Interviewer: The target is Late embryogenesis abundant protein LEA-2 subgroup domain-containing protein, from Cytophagales.

Target sequence: MLKWIAGGAAAFFAGRYLLRLQKASQTIVTRTSLKVNRVGLSGIELKASIRLQNPNPVALAIQFPFLNLTHKDVSIGSSTVKNETIQLSENSEKTFDMAIQSAGWLTLIQVLGADIVQKIRSGQKVSLDLLATTSTQINGIPYEQQELIKLTI

Starting minibinder: SEIEEALESLEPNELALEIYIDIVEEELKEMEEGGDENEEERRALRAMLRALRARLRIVRRLKRRLRRALA

Folding the sequences together gives this model.
Amino acid sequence: MLKWIAGGAAAFFAGRYLLRLQKASQTIVTRTSLKVNRVGLSGIELKASIRLQNPNPVALAIQFPFLNLTHKDVSIGSSTVKNETIQLSENSEKTFDMAIQSAGWLTLIQVLGADIVQKIRSGQKVSLDLLATTSTQINGIPYEQQELIKLTI
Amino acid sequence: SEIEEALESLEPNELALEIYIDIVEEELKEMEEGGDENEEERRALRAMLRALRARLRIVRRLKRRLRRALA
Repeated sequence: MLKWIAGGAAAFFAGRYLLRLQKASQTIVTRTSLKVNRVGLSGIELKASIRLQNPNPVALAIQFPFLNLTHKDVSIGSSTVKNETIQLSENSEKTFDMAIQSAGWLTLIQVLGADIVQKIRSGQKVSLDLLATTSTQINGIPYEQQELIKLTI
Repeated sequence: SEIEEALESLEPNELALEIYIDIVEEELKEMEEGGDENEEERRALRAMLRALRARLRIVRRLKRRLRRALA
């Protein structure tokens, strides 16, 4: 009788703990900024800063985020996968800086169009609407969020 | 038409080559003040620039031939 009660209680608390983790991951807020860092033979190098906010009263273990940038559902660049876990304290935030290498110039022309790329080449200001998809794990639970970003070049 | 499709496929290639040339020319301009220390790098960049310019001439010649075929 005591063995079954202890087994049921342990399952109950494990279930409640998992629900708390799932609920906490749903309240994480991300903000992403992009800036052009360099223009080179391989394309455009961007600097991305991802601000992760943990408004929960529980510390979270965050996998270093992966960022993918798309234009009209086609990837134009992504960050490098980094296997690093970072502790994000309760009621705190952390900013993750990373470099993003764009696709090559031929692909950029095909995806963005020649008119946009010609404006970039001539030094005219261009505004691009990009979809930023941030992927990470929070306490081992997958997290993904999408954010529309306007990049000015 | 097949000719129009070929012309459309050449436009991105031409622009990419023009961008590559712009970048290499800027790098060479920055390196012209470097003296003997950068001679090997400048030589390699000049060789790359010649190859890129040759490729661009080929693309432009093909475009002219295709445009005449449309006339």

Designer: Every structure here is a model, and every binding outcome is predicted rather than measured.

Interviewer: What happens with Asp22Tyr and Glu41Lys in the binder?

Designer: They give a predicted gain. Asp22, on the first helix, forms a salt bridge with the target's Arg121; tyrosine instead packs against Arg121 and Ile120. The binder's Ala16 and Ile19 also gain hydrophobic contacts, which may offset the lost charge pair. Position 41, on the second helix, has no steady target contact either way. Both mutations carry into the current lead.

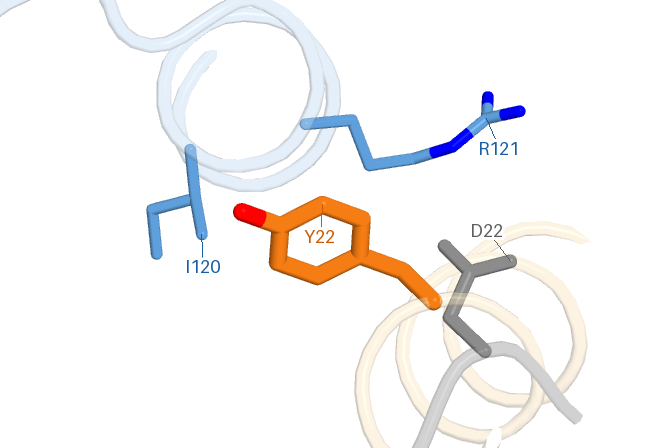
Asp22Tyr beside target Ile120 and Arg121, with the old side chain gray, the new one orange and target residues blue. These views use one predicted model apiece and draw its polar contacts as dashes; the text goes by what most predictions agree on, which may be fewer bonds.

Interviewer: What about Leu15Tyr, Glu18Asp, Tyr22His and Glu27Gln?

Designer: Computed binding drops sharply, and no reliable complex emerges. In the current lead, Leu15 nestles against the target's Ile109, Ala114 and Val117, while Glu18 pairs with its Arg121. Tyrosine may be too bulky and aspartate too short, but the four mutations cannot be judged separately.

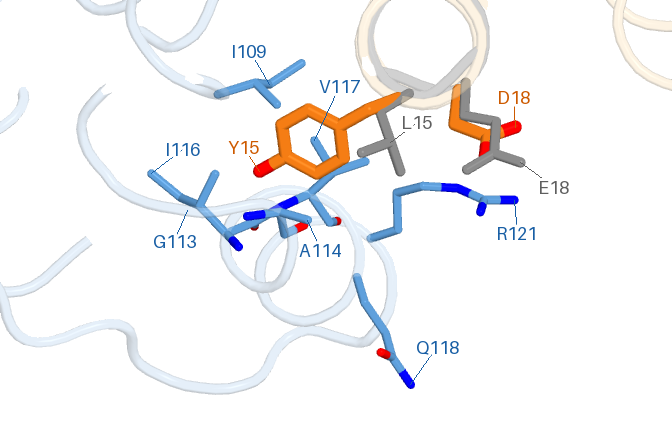
Leu15Tyr and Glu18Asp, overlaid on the earlier pose, near target Ile109, Val117 and Arg121.

Interviewer: And Pro12Gln, Asn13Ile, Ile19Val and Tyr20Gln?

Designer: That mutant is predicted to weaken binding. Gln12 hydrogen-bonds to the target's Gln110, and Ile13 packs against its Leu106. However, the smaller Val19 keeps target Trp105 while losing Val117 and Ile120. Gln20 gives up tyrosine's contact with Trp105 and hydrogen-bonds to the backbone of target Leu41. In this combination, lost packing may outweigh the new contacts.

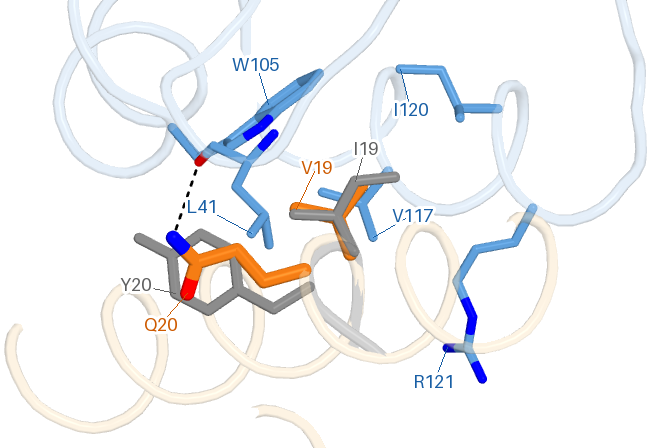
Ile19Val and Tyr20Gln with target Leu41, Trp105, Val117 and Ile120.

Interviewer: How do Leu15Ala, Glu18Lys, Ile19Leu and Tyr20Val fare?

Designer: The predicted loss is large, with the binder's placement uncertain. Alanine removes most of the side chain that meets the target's Ile109, Ala114 and Val117, and lysine puts a positive charge beside its Arg121. Either could hurt, as could reshaping both residues that touch target Trp105.

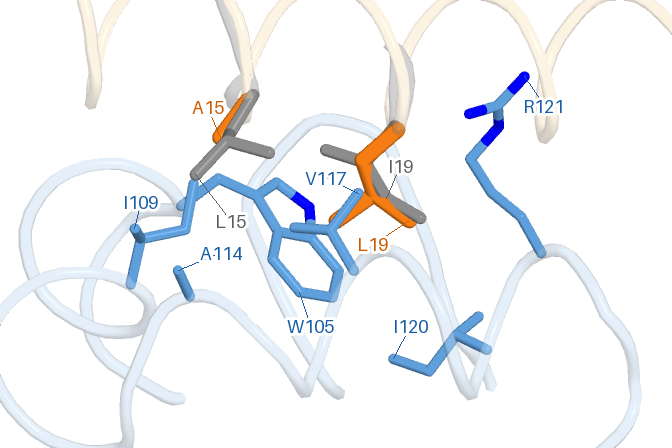
Ile19Leu and Leu15Ala, overlaid on the earlier pose, near target Trp105, Ile109 and Val117.

Interviewer: Suppose the mutations are Asn13Ile, Ile19Val and Tyr22Asp?

Designer: Computed binding goes up, and this becomes the current lead. Asp22 restores the salt bridge with the target's Arg121. Val19 rests against Trp105 and Arg121, releasing Val117 and Ile120, while Ile13 only grazes target Leu106. The binder's Pro12 and Leu15 also pack more extensively. Perhaps aspartate suits a neighboring valine better than tyrosine does; the earlier gain with Tyr22 evidently does not make it essential.

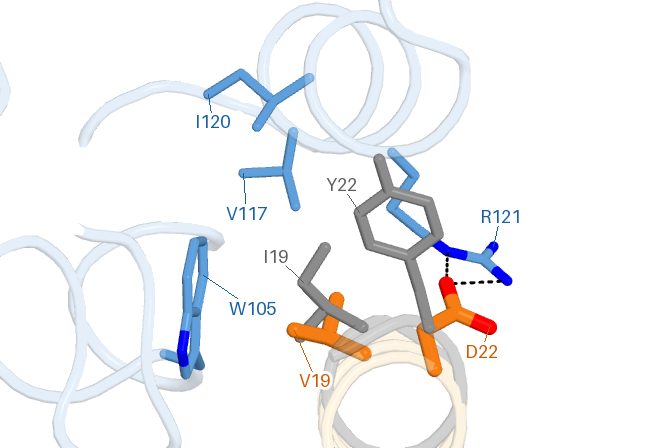
Ile19Val and Tyr22Asp with target Trp105, Val117, Ile120 and Arg121.

Interviewer: What do Leu15Phe, Ala16Arg, Ile23Gly and Val24Leu do?

Designer: They are predicted to be strongly deleterious, leaving no dependable pose. Phenylalanine and arginine could crowd the target surface around Leu106 and Ile109. Glycine removes the Ile23 side chain, which covers the target's Gly40, Leu41 and Trp105, and it also tends to destabilize helices.

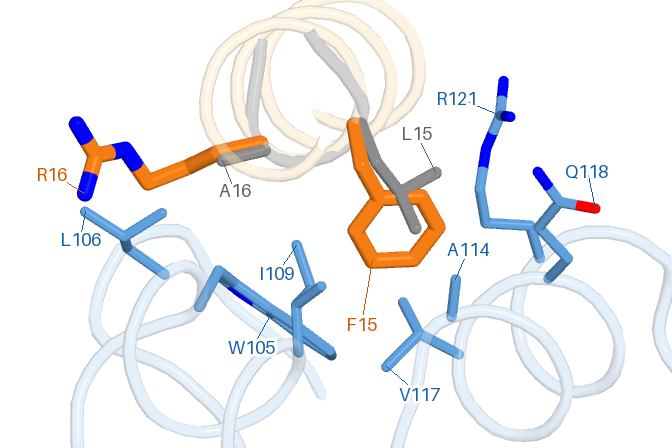
Leu15Phe and Ala16Arg, overlaid on the earlier pose, near target Leu106, Ile109 and Val117.

Interviewer: And Pro12Gln with Val24Ala?

Designer: The pair is predicted to be neutral, so the current lead stays. Gln12 keeps proline's contact with the target's Ile109 but loses Leu106, and Ala24 only brushes target Leu41, where valine packs against it. Those contacts may matter little, or the better helix-forming tendencies of glutamine and alanine may compensate.

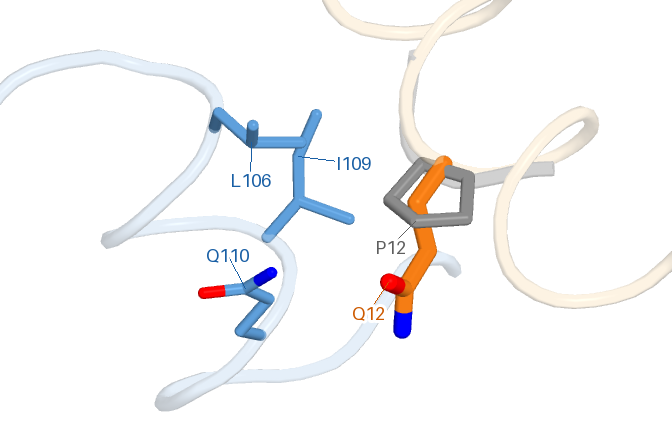
Pro12Gln beside target Leu106, Ile109 and Gln110.

Interviewer: What about Tyr20Gln, Glu27Asp and Asn38Asp?

Designer: Together they are computed to be very unfavorable, and the complex is unresolved. Glutamine removes the ring lying against the target's Leu41 and Trp105. The binder's Glu27 and Asn38 have no steady target contacts in the current lead, so contacts cannot explain any part they play.

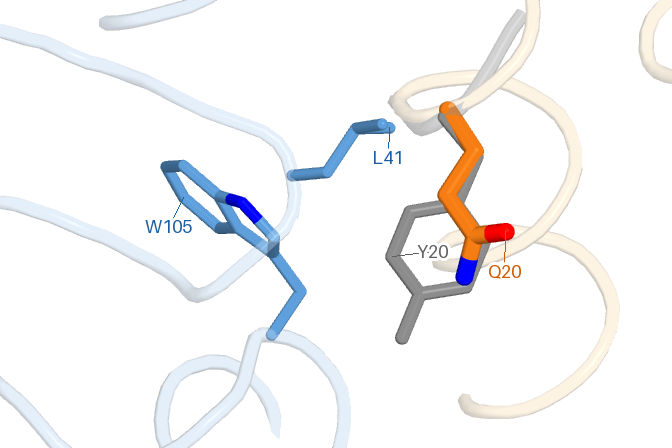
Tyr20Gln, overlaid on the earlier pose, near target Leu41 and Trp105.

Interviewer: How about Pro12His, Leu15Val, Val19Leu and Tyr20Leu?

Designer: Computed binding falls steeply, without a trustworthy arrangement of the chains. All four original residues pack against the target, around Ile109, Val117 and Trp105. The replacements at 15, 19 and 20 remain hydrophobic, which suggests that shape matters too, though His12 could also contribute.

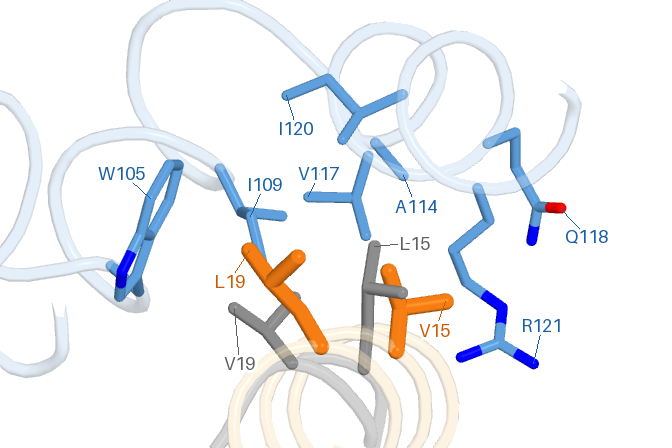
Leu15Val and Val19Leu with target Trp105, Ile109, Val117 and Arg121.

Interviewer: What comes of Glu5Arg, Pro12Gln, Tyr20Gln and Val24Ala?

Designer: This mutant is predicted to strengthen binding, and all four mutations join the current lead. Gln20 trades tyrosine's packing for a hydrogen bond to the backbone of target Leu41. Gln12 retains the target's Ile109, and Ala24 skims Leu41. Elsewhere, the binder's Ile13 settles against Leu106, and Ala16 against Trp105 and Leu106.

Since Pro12Gln with Val24Ala is predicted to be neutral, the gain seems to need Gln20, Arg5 or both, although Arg5 makes no steady target contact. Gln20 also appears in two predicted losses, so any benefit probably depends on its surroundings.

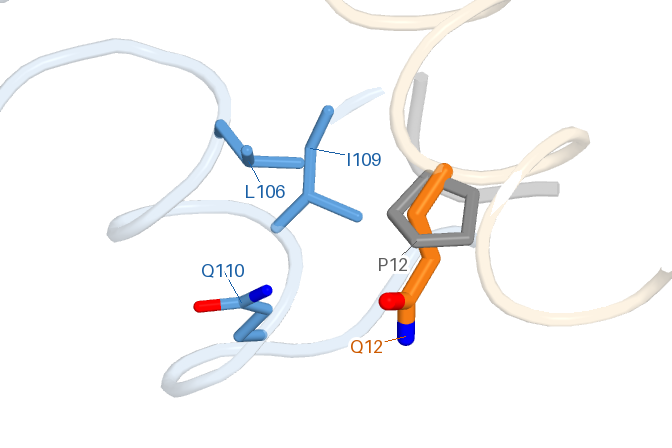
Pro12Gln with target Leu106, Ile109 and Gln110.

Interviewer: And Leu15Ile, Ala16Lys, Glu18Asp and Glu27Ala?

Designer: A large predicted loss follows, with no convincing pose. In the current lead, Glu27 forms a salt bridge with the target's Arg38. Alanine cannot make that bridge, and Asp18 may fall short of target Arg121. Lysine also puts a long, charged chain where little Ala16 meets the target's Trp105 and Leu106.

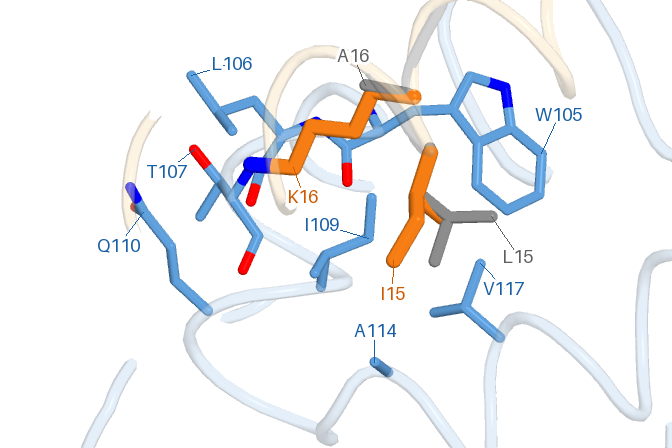
Leu15Ile and Ala16Lys, overlaid on the earlier pose, near target Trp105, Leu106 and Ile109.

Interviewer: What happens with Leu15Arg, Ile23Leu, Ala24His and Glu27Ala?

Designer: They are predicted to weaken binding greatly, and the docking is uncertain. Arginine brings charge into the hydrophobic patch around target Ile109 and Val117, while Ala27 forfeits the bridge to Arg38. Leucine may also fit differently from Ile23 against the target's Val39, Gly40, Leu41 and Trp105.

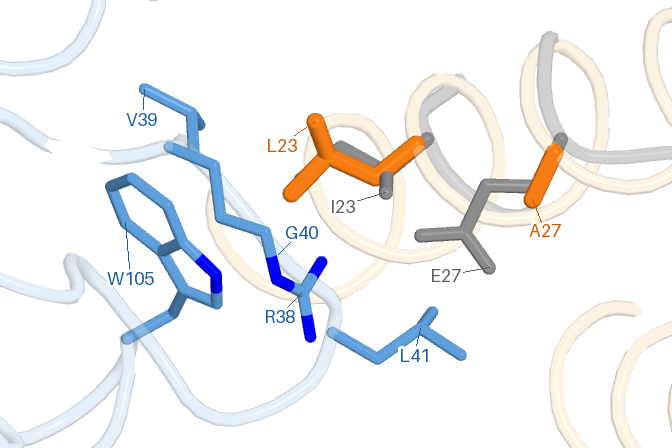
Ile23Leu and Glu27Ala, overlaid on the earlier pose, near target Arg38, Leu41 and Trp105.

Interviewer: How do Ala44Arg and Arg55Lys compare?

Designer: Computed binding is essentially unchanged, and neither is kept. Both sit on the binder's second helix, without steady target contact before or after, which probably explains the tolerance.

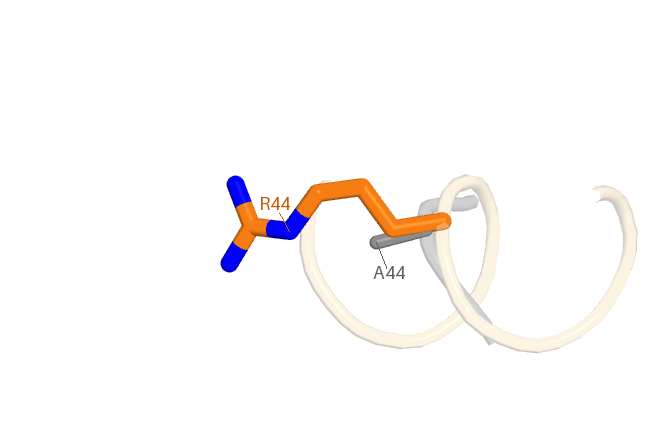
Ala44Arg, with no target residue close enough to be drawn.

Interviewer: What about Glu27Asp, Glu37Asp and Leu52Phe?

Designer: Computed binding goes far down, and the binder has no clear placement. Only Glu27 contacts the target, and the shorter aspartate may not reach its Arg38. But Asp27 also accompanies a large predicted loss when that bridge is absent, so its weaker helix preference could matter. The second-helix mutations might disturb the binder's fold as well.

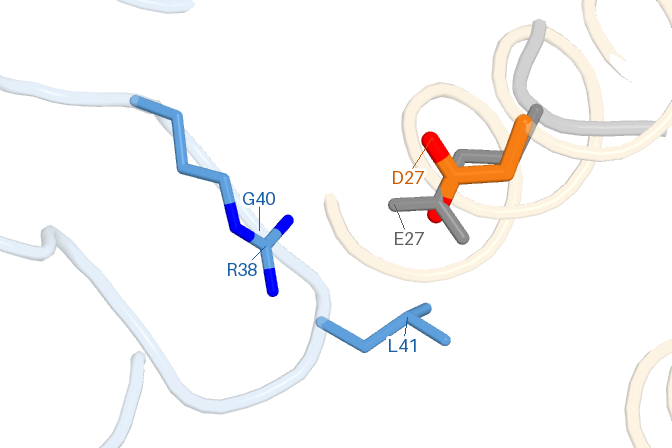
Glu27Asp, overlaid on the earlier pose, near target Arg38, Gly40 and Leu41.

Interviewer: And Val19Glu, Asp22Glu, Ile23Ala and Glu27Arg?

Designer: That combination is computed to be highly unfavorable, with no well-defined complex. Glu19 places charge against the target's Trp105, Ala23 removes bulk beside its Leu41, and Arg27 would be expected to repel its Arg38. These changes obscure whether Glu22 could preserve the bridge to target Arg121.

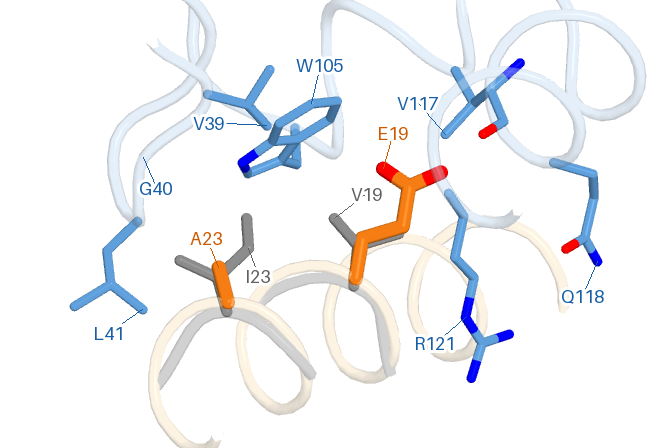
Ile23Ala and Val19Glu, overlaid on the earlier pose, near target Leu41, Trp105 and Arg121.

Interviewer: What is the outcome of Gln12Tyr, Leu15Ile and Ala24Trp?

Designer: It is a large predicted loss, and the pose is unreliable. Isoleucine branches closer to the backbone than leucine, so it may fit poorly against the target's Ile109, Ala114, Val117 and Gln118. The new aromatic rings at 12 and 24 could also crowd target Ile109 and Leu41, respectively.

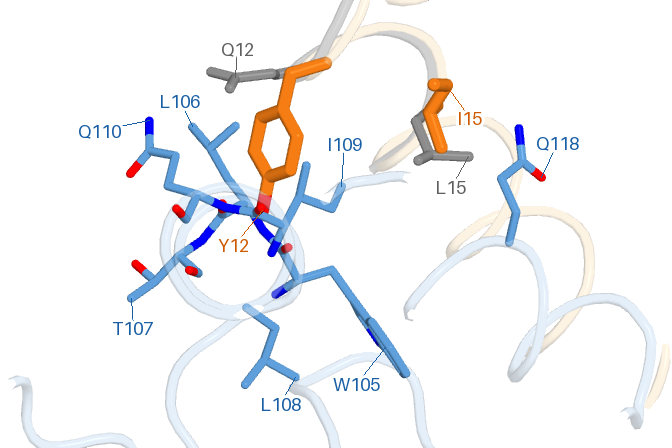
Leu15Ile and Gln12Tyr, overlaid on the earlier pose, near target Leu106, Ile109 and Gln118.

Interviewer: Which design is best overall?

Designer: It is the one carrying Glu5Arg, Pro12Gln, Asn13Ile, Ile19Val, Tyr20Gln, Val24Ala and Glu41Lys, with position 22 back at aspartate. Its predicted binding is far better than the start's, and its interface is modeled with confidence.

Final sequence: SEIERALESLEQIELALEVQIDIAEEELKEMEEGGDENEEKRRALRAMLRALRARLRIVRRLKRRLRRALA

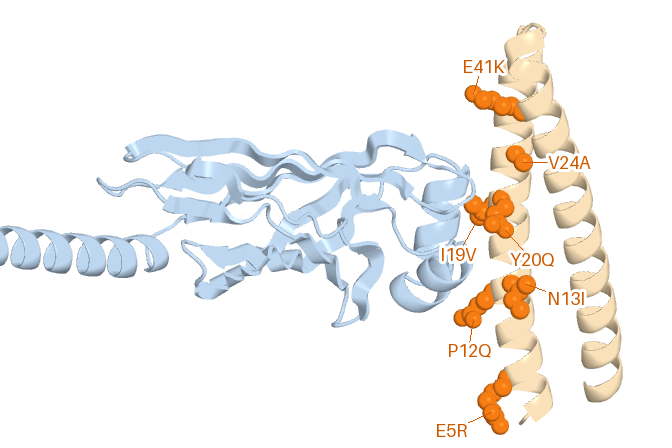
The final complex, with the target pale blue, the binder pale orange and side chains that differ from the start as orange spheres.

Interviewer: So what does this target want from a binder?

Designer: The predictions favor one helix presenting a closely fitted hydrophobic face. Leu15 meets the target's Ile109, Ala114, Val117 and Gln118. Ile13 and a small Ala16 cover its Leu106, while Ala16, Val19 and Ile23 gather around Trp105, with Ile23 also reaching the Val39 to Leu41 stretch. Every mutant replacing Leu15 or Ile23 shows a large predicted loss, though none changes either alone.

Around that face, they favor acidic side chains: Glu18 and Asp22 for the target's Arg121, and Glu27 for its Arg38. Gln20 can hydrogen-bond to the backbone of target Leu41, in a design that also has a small Ala24. The predictions argue against adding charge or bulky rings at 15, 16 and 19, shrinking Ile23, and shortening or reversing the charge of Glu18 and Glu27. Because the mutations come in groups, each of these preferences remains an inference.